Target: UPF0147 protein EU530_00830

Target sequence: MPRKTKKQISEEITETLEQANYLLDQISGDNSVPRNIRRVTGEATEAINNDEESPAVNASNAISLLDDLSQDPNCPLHTRTRIYQILSLLEQIKD

Starting nanobody, numbered sequentially rather than by an antibody scheme: QVQLVESGGALVQPGGSLRLSCAASGFTVSSYIMRWYRQAPGKEREWVATIYKKRGLTAYEDSVKGRFTISRDDARNTVYLQMNSLKPEDTAVYYCAKYSYSSYSGDADYSWGQGTQVTVSS

Modelled complex:
Amino acid sequence: MPRKTKKQISEEITETLEQANYLLDQISGDNSVPRNIRRVTGEATEAINNDEESPAVNASNAISLLDDLSQDPNCPLHTRTRIYQILSLLEQIKD
Amino acid sequence: QVQLVESGGALVQPGGSLRLSCAASGFTVSSYIMRWYRQAPGKEREWVATIYKKRGLTAYEDSVKGRFTISRDDARNTVYLQMNSLKPEDTAVYYCAKYSYSSYSGDADYSWGQGTQVTVSS
């Protein structure tokens, strides 16, 4: 299998971040989602879009926030499913 | 002082196009997450599109994806929403929003413009 170039890795990170941003905005913009959950997903959005850190550091910070949220018993099932999807995406972002 | 002024709303026929503008002052648009929302009569304000900080990533609500494009002109400190293939269900007041997260309050903090009316009607 051919090794990925730096450009290919950067493009995959960009695509992964775009999908994570989309899912996060779906939660943050859904008024049926409890306010505390919308708040934490907003914090995760700020984390993954931080200009001051690398995408990997940003993803790690967002993962920490969303892991806590995924354990919240008040998190609706459809929202919890989206959080797991976001976590799966963010875990792909390394170095 | 943070200020957002939307413009470009009009009456258009189905299938038509409009470009909305959001002129910002008091902050640099590329340093913040900027969003468009819309509110139809009797409905809650709903998210439409987002443009993220300096990387300029974007996200769209499903019903507008492929028809609407959010962009910005950093030199003019202005955010745009290009709306194509307009439908009657796109009729709403469109709001530009500056998003920020306040670590002090632990909550999202939005600054809103006054909105611009878009009407899509035969």
């Amino acid at each position: 299998m051919p090794r990925k170039t730096k450009k290919q890795i950067s493009e995959e990170i960009t695509e992964t971040l775009e999908q994570a941003n989309y899912l996060l905005d779906q939660i943050s913009g859904d008024n049926s989602v409890p306010r505390n959950i919308r708040r934490v997903t907003g914090e995760a959005t700020e984390a993954i879009n931080n200009d001051e850190e690398s995408p990997a550091v940003n993803a790690s910070n967002a993962i920490s926030l969303l892991d806590d949220l995924s354990q919240d018993p008040n998190c609706p099932l459809h929202t919890r499913t989206r959080i797991y999807q976001i976590l799966s995406l963010l875990e792909q972002i390394k170095d | 002082q943070v200020q957002l002024v939307e413009s470009g709303g009009a009456l258009v026929q189905p299938g038509g196009s409009l470009r909305l503008s959001c002129a910002a002052s008091g902050f640099t648009v590329s340093s913040y997450i900027m969003r468009w929302y819309r509110q139809a009569p009797g409905k809650e304000r709903e998210w439409v599109a987002t443009i993220y900080k300096k990387r300029g990533l974007t996200a769209y609500e499903d019903s507008v994806k492929g028809r609407f494009t959010i962009s910005r002109d950093d030199a003019r400190n202005t955010v745009y929403l290009q709306m194509n293939s307009l439908k009657p269900e796109d009729t709403a007041v469109y709001y530009c929003a500056k998003y920020s997260y306040s670590s002090y309050s632990g909550d999202a903090d939005y600054s809103w413009g006054q909105g611009t009316q878009v009407t899509v009607s035969s």

All structures and binding outcomes here are computed predictions, with no measurements behind them.

## Variant 1: position 52

Following Tyr52 to Thr in the binder's CDR2, the target is predicted to be bound far worse than by the starting design, the initial template. Tyr52 lies against target Asn21, Thr45 and Asn49 and hydrogen-bonds to Asp25 and the Asn21 backbone. The variant has no reliable pose, probably because threonine is too short to span these partners.

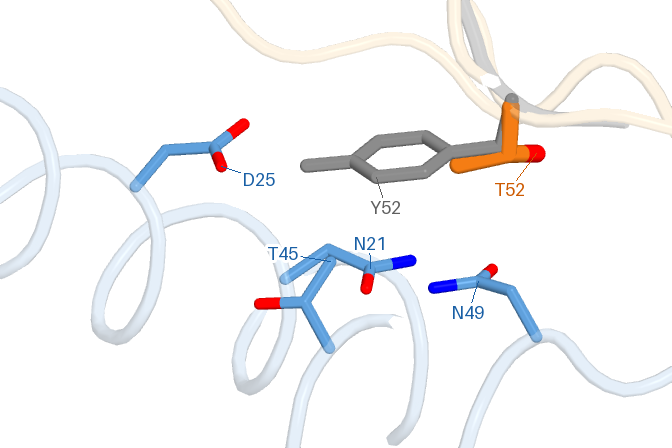
Tyr52 to Thr, overlaid on the template's pose, with the old side chain gray, the new one orange, and target Asn21, Asp25, Thr45 and Asn49 blue. Throughout, dashed lines are the polar contacts of just the one model drawn; the text counts only contacts that most of the models share.

## Variant 2: positions 53 and 107

Lys53 to His with Asp107 to Glu sends predicted binding sharply downward. In the template, Lys53 in CDR2 forms a salt bridge with target Glu46, and Asp107 in CDR3 pairs with target Arg35 and Arg39. The variant cannot be placed with confidence. A mostly neutral histidine may forfeit the first bridge, but the two effects cannot be separated.

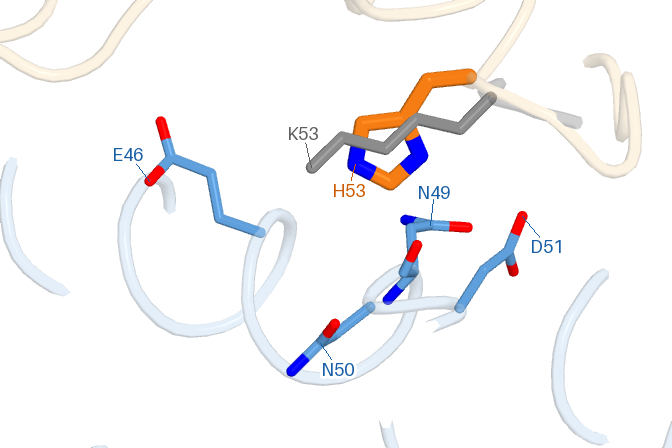
Lys53 to His, with target Glu46, Asn49, Asn50 and Asp51.

## Variant 3: position 99

After Tyr99 to Gly in CDR3, the binder is predicted to bind tighter. The tyrosine rests on target Gly42 and Glu46 and hydrogen-bonds to the Gly42 backbone, whereas glycine only grazes Glu46. Binder Glu44 gains packing against target Asn31, while binder Tyr101 and Gly106 lose hydrogen bonds to target Glu43 and Arg39, respectively. The contacts alone do not explain the gain; less bulk may let the loop settle more comfortably. This variant becomes the template.

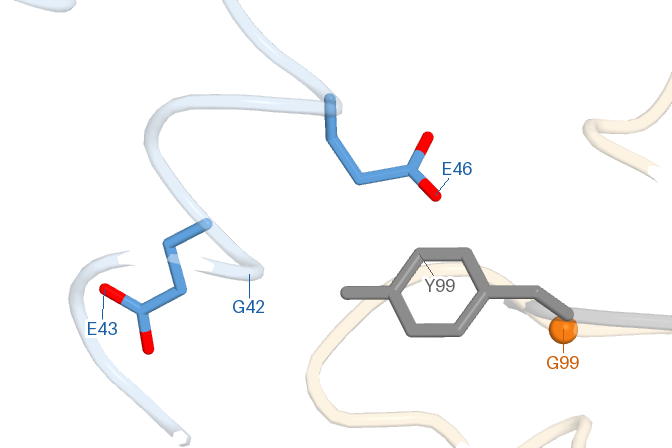
Tyr99 to Gly, with target Gly42, Glu43 and Glu46.

## Variant 4: position 104

The binder bearing Tyr104 to Leu is expected to hold the target about as well as the template. Neither side chain makes a lasting target contact from this CDR3 position, which may explain the tolerance. Binder Trp47 loses its packing against target Gln26 at no evident cost. The template keeps Tyr104.

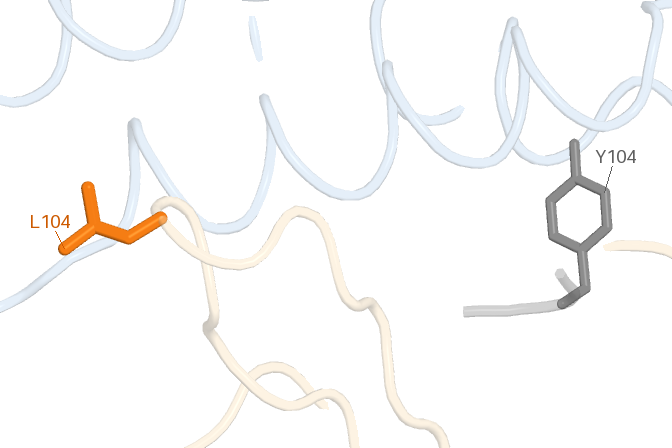
Tyr104 to Leu, with the old binder overlaid on the new pose and no target residue close enough to draw.

## Variant 5: positions 52 and 102

Introduce Tyr52 to Phe with Ser102 to Arg, and the result is a steep decline in predicted binding. No dependable pose emerges. Phenylalanine keeps the ring but lacks the hydroxyl for bonding to target Asn21 and Asp25. Ser102 in CDR3 bonds to the backbone of target Arg38 and touches Arg39, where another arginine could be repelled. Either substitution could be responsible, and neither is kept.

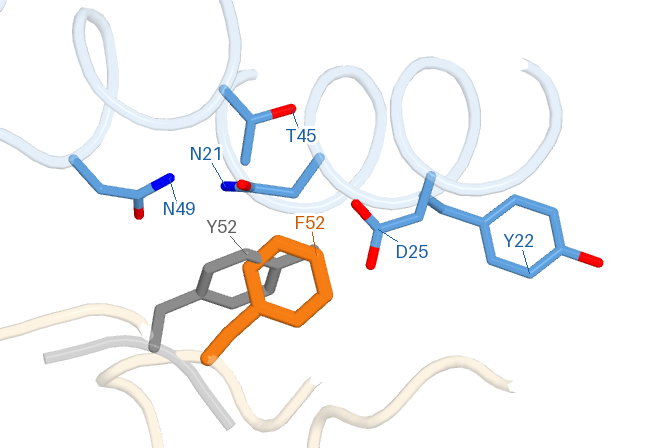
Tyr52 to Phe, with target Asn21, Tyr22, Asp25, Thr45 and Asn49.

## Variant 6: positions 108 and 110

Following Ala108 to Ile and Tyr110 to His, both in CDR3, the target is predicted to be bound better than by the template. The pose shifts, and Ile108 meets target Gly42, whereas alanine had no stable contact. Position 110 has no steady partner before or after. A larger hydrophobic side chain plausibly covers the surface that glycine leaves exposed, though neither substitution is tested alone. Both enter the template.

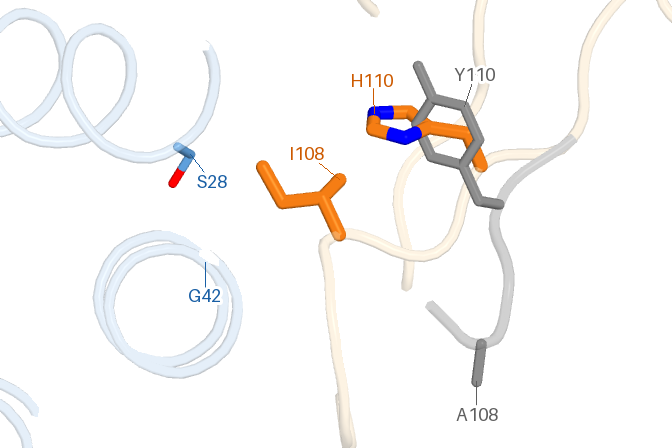
Ala108 to Ile and Tyr110 to His, with the old binder overlaid on the new pose, beside target Ser28 and Gly42.

## Variant 7: positions 50 and 106

For Thr50 to Arg with Gly106 to Gln, the direction of predicted binding is steeply downward. Thr50 in CDR2 hydrogen-bonds to target Asp25, and Gly106 in CDR3 just brushes target Arg39. The variant finds no convincing pose. Arginine complements aspartate in charge but may be too long here, and the glutamine may also contribute. The template stands.

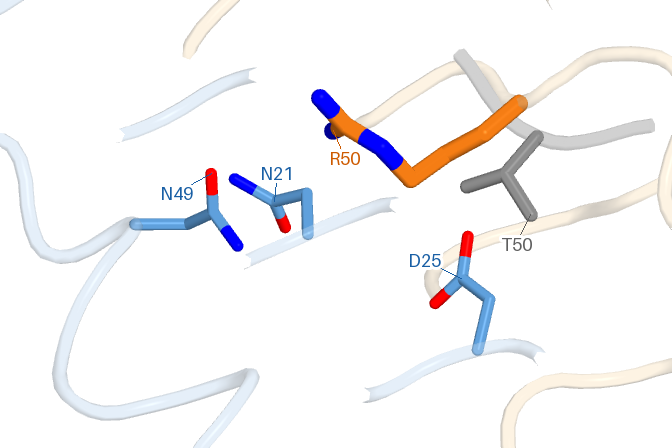
Thr50 to Arg, with target Asn21, Asp25 and Asn49.

## Variant 8: position 99

After Gly99 to Ile, the binder is expected to bind more loosely. Glycine's faint contact with target Glu46 disappears and the binder shifts. It gains contacts with target Tyr22, Gly42 and Glu53, but binder Ile33 leaves target Thr45, and framework Glu44 and Arg45 lose contacts with target Asn31. As with tyrosine, bulk seems unwelcome here, and Gly99 stays.

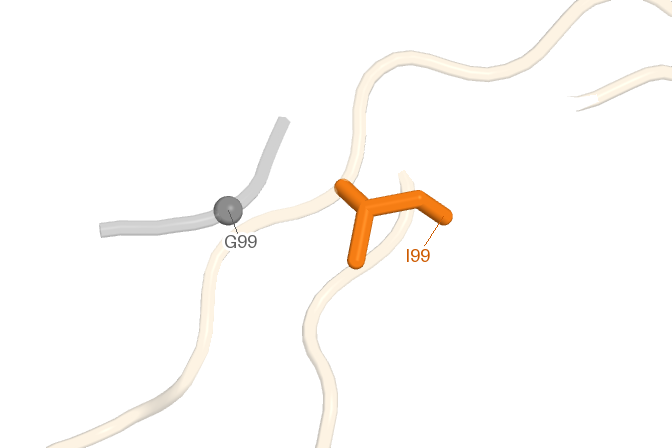
Gly99 to Ile, with no target residue near enough to show.

## Variant 9: position 50

The binder bearing Thr50 to Tyr is predicted to stick far worse than the template. Threonine supplies a hydrogen bond to target Asp25, while the variant has no trustworthy pose. Tyrosine also carries a hydroxyl, but its ring probably holds it too far out and crowds the site. Thr50 is retained.

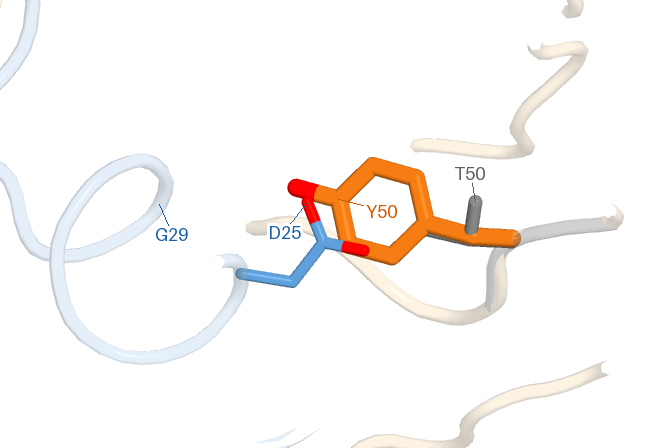
Thr50 to Tyr, overlaid on the template's pose, with target Asp25 and Gly29.

## Variant 10: positions 101 and 106

Introducing Tyr101 to Arg with Gly106 to Ala in CDR3 brings a decline in computed binding. In a shifted pose, the tyrosine's hydrogen bond to target Glu52 gives way to glancing contacts with Gly42, Glu43 and Glu46, so arginine finds no salt bridge despite the nearby acids. Position 106 loses its light touch on target Arg39, and binder Ile33 leaves target Thr45. The cost cannot be assigned to one substitution, and both are dropped.

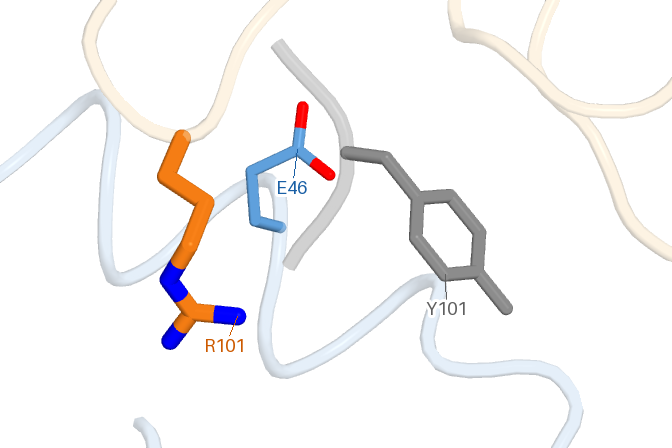
Tyr101 to Arg, with the old binder overlaid on the new pose, beside target Glu46.

## Variant 11: position 52

Following Tyr52 to Asn, the target is predicted to be bound far worse than by the template. The complex cannot be modelled confidently. Asparagine can form hydrogen bonds, but like threonine it presumably lacks the reach and surface to engage target Asn21 and Asp25 while covering Thr45 and Asn49. Tyr52 stays.

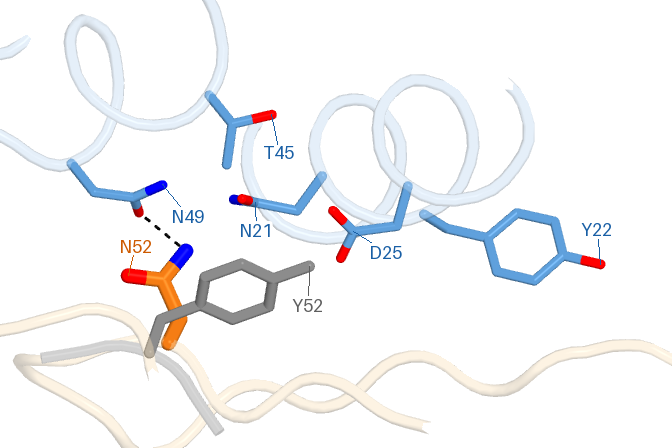
Tyr52 to Asn, with target Asn21, Tyr22, Asp25, Thr45 and Asn49.

## Variant 12: positions 52 and 107

Tyr52 to Thr with Asp107 to Arg moves predicted binding far downward. The tyrosine's network and the aspartate's packing against target Arg35 vanish, and the displaced binder also loses contacts with target Thr45 and Asn31. Given variant 1, Thr52 may suffice to explain this, although Arg107 could add charge repulsion. The template is unchanged.

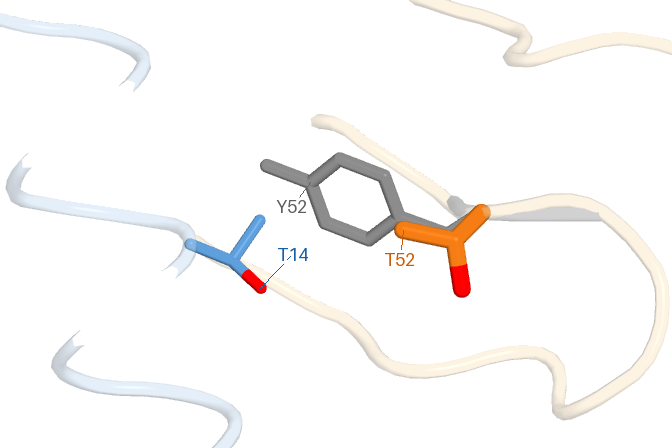
Tyr52 to Thr, with the old binder overlaid on the new pose, beside target Thr14.

## Variant 13: positions 99 and 107

After Gly99 to Tyr with Asp107 to Glu, the binder is expected to bind far more loosely. In the template, Gly99 skims target Glu46 and Asp107 leans on target Arg35; the variant has no credible pose. Restored bulk at 99 is a plausible cause, in line with variants 3 and 8, but is not isolated here. Neither substitution is kept.

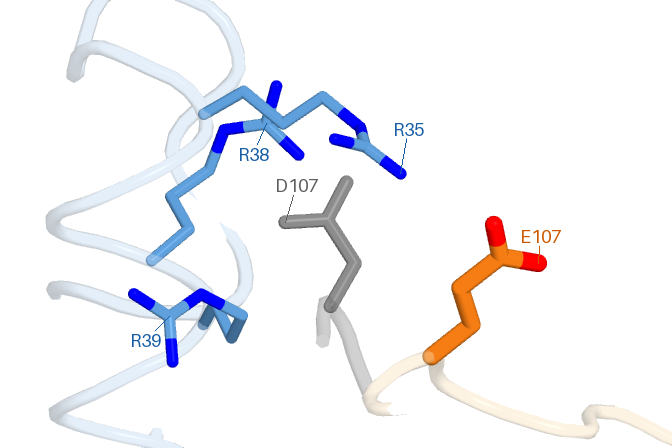
Asp107 to Glu, overlaid on the template's pose, with target Arg35, Arg38 and Arg39.

## Variant 14: positions 57 and 107

The binder bearing Leu57 to Gly and Asp107 to Glu is predicted to stick better than the template. Leu57 in CDR2 sits against target Leu17 and Glu18, whereas glycine scarcely reaches Glu18. Glu107 gives up the contact with target Arg35, binder Lys53 loses its salt bridge to target Glu46, and binder Lys54 leaves target Asp51.

In exchange, the backbones of binder Gly56 and Ser100 hydrogen-bond to target Asn21 and Glu46, respectively, and binder Ile33 meets target Asn49. Glycine may let CDR2 fit more closely, though the credit belongs to the pair. This variant becomes the template.

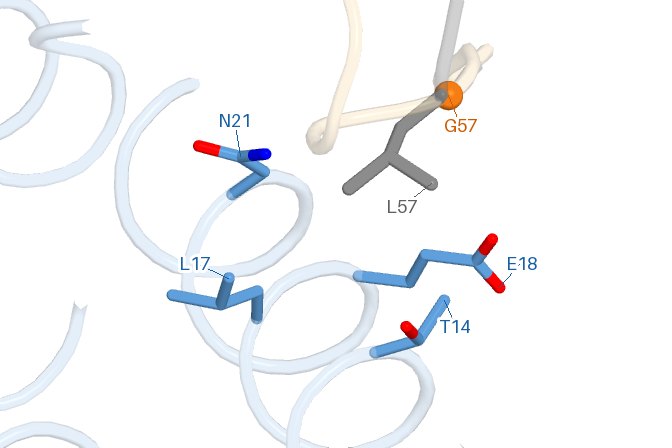
Leu57 to Gly, with target Thr14, Leu17, Glu18 and Asn21.

## Variant 15: position 56

Introduce Gly56 to Lys in CDR2, and predicted binding declines steeply. Glycine's backbone hydrogen bond to target Asn21 is replaced by marginal contacts with Glu18, Asn21, Ile48, Asn49 and Asp51. Binder Tyr52 and Glu44 lose packing against target Asn49 and Asn31, respectively, and new packing at target Gly29 and Asp25 does not compensate. A long side chain probably prevents the backbone's close approach, and Gly56 stays.

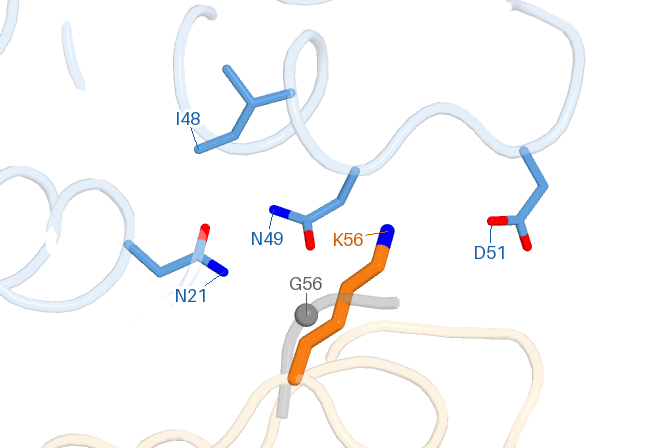
Gly56 to Lys, with target Asn21, Ile48, Asn49 and Asp51.

## Variant 16: positions 55 and 100

Following Arg55 to Gly and Ser100 to Tyr, the target is predicted to be bound far worse than by the template. Arg55 in CDR2 bonds to the backbones of target Asn50 and Glu53 and rests on Pro55; glycine merely brushes target Glu18. In CDR3, Tyr100 trades a backbone hydrogen bond to target Glu46 for packing against Gly42 and Glu46. The pose moves, breaking binder Gly56's bond to target Asn21 and binder Tyr52's packing against target Asn49. Either substitution may remove an anchor, and neither is kept.

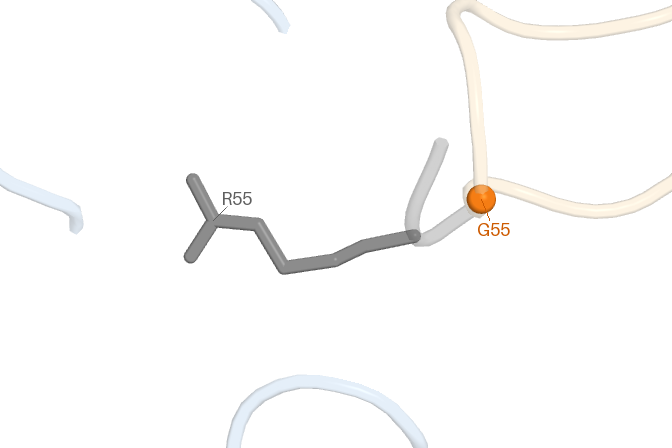
Arg55 to Gly, with the old binder overlaid on the new pose and no target residue within drawing range.

## What the predictions favor

The best design is variant 14, which carries Leu57 to Gly, Tyr99 to Gly, Asp107 to Glu, Ala108 to Ile and Tyr110 to His. Its interface is modelled with confidence, and it is predicted to bind far better than the start.

Final sequence: QVQLVESGGALVQPGGSLRLSCAASGFTVSSYIMRWYRQAPGKEREWVATIYKKRGGTAYEDSVKGRFTISRDDARNTVYLQMNSLKPEDTAVYYCAKGSYSSYSGEIDHSWGQGTQVTVSS

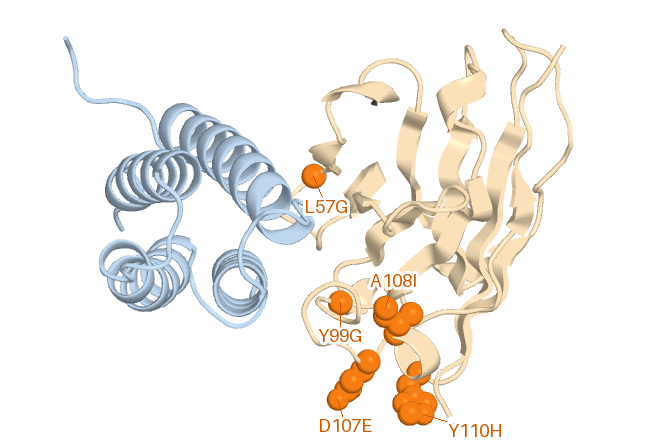
The final complex, with the target pale blue, the binder pale orange and side chains that differ from the start as orange spheres.

The predictions favor a binder that surrounds target Asp25 with a salt bridge from its own Arg35, aromatic packing from Trp47, and hydrogen bonds from Thr50 and Tyr52. Position 50 appears to need a small polar side chain, and position 52 the reach of tyrosine, although the value of its hydroxyl is never isolated. Around this core, binder Arg55 holds the target backbone at Asn50 and Glu53, and the binder's hydrophobic Ile33 covers target Asn49. Binder Glu44 and Arg45 engage target Asn31, while binder Ala59 and Asp62 engage target Tyr22.

Elsewhere, close backbone fit seems to count for more than side-chain size. Glycine is favored at binder positions 56 and 99, and Gly57 with Glu107 and Ile108 with His110 are supported as pairs. The starting salt bridges to target Arg35, Arg39 and Glu46 are absent from the best design. The predictions argue against shortening Tyr52, adding bulk at 50, 56 or 99, and removing the Arg55 side chain while enlarging Ser100.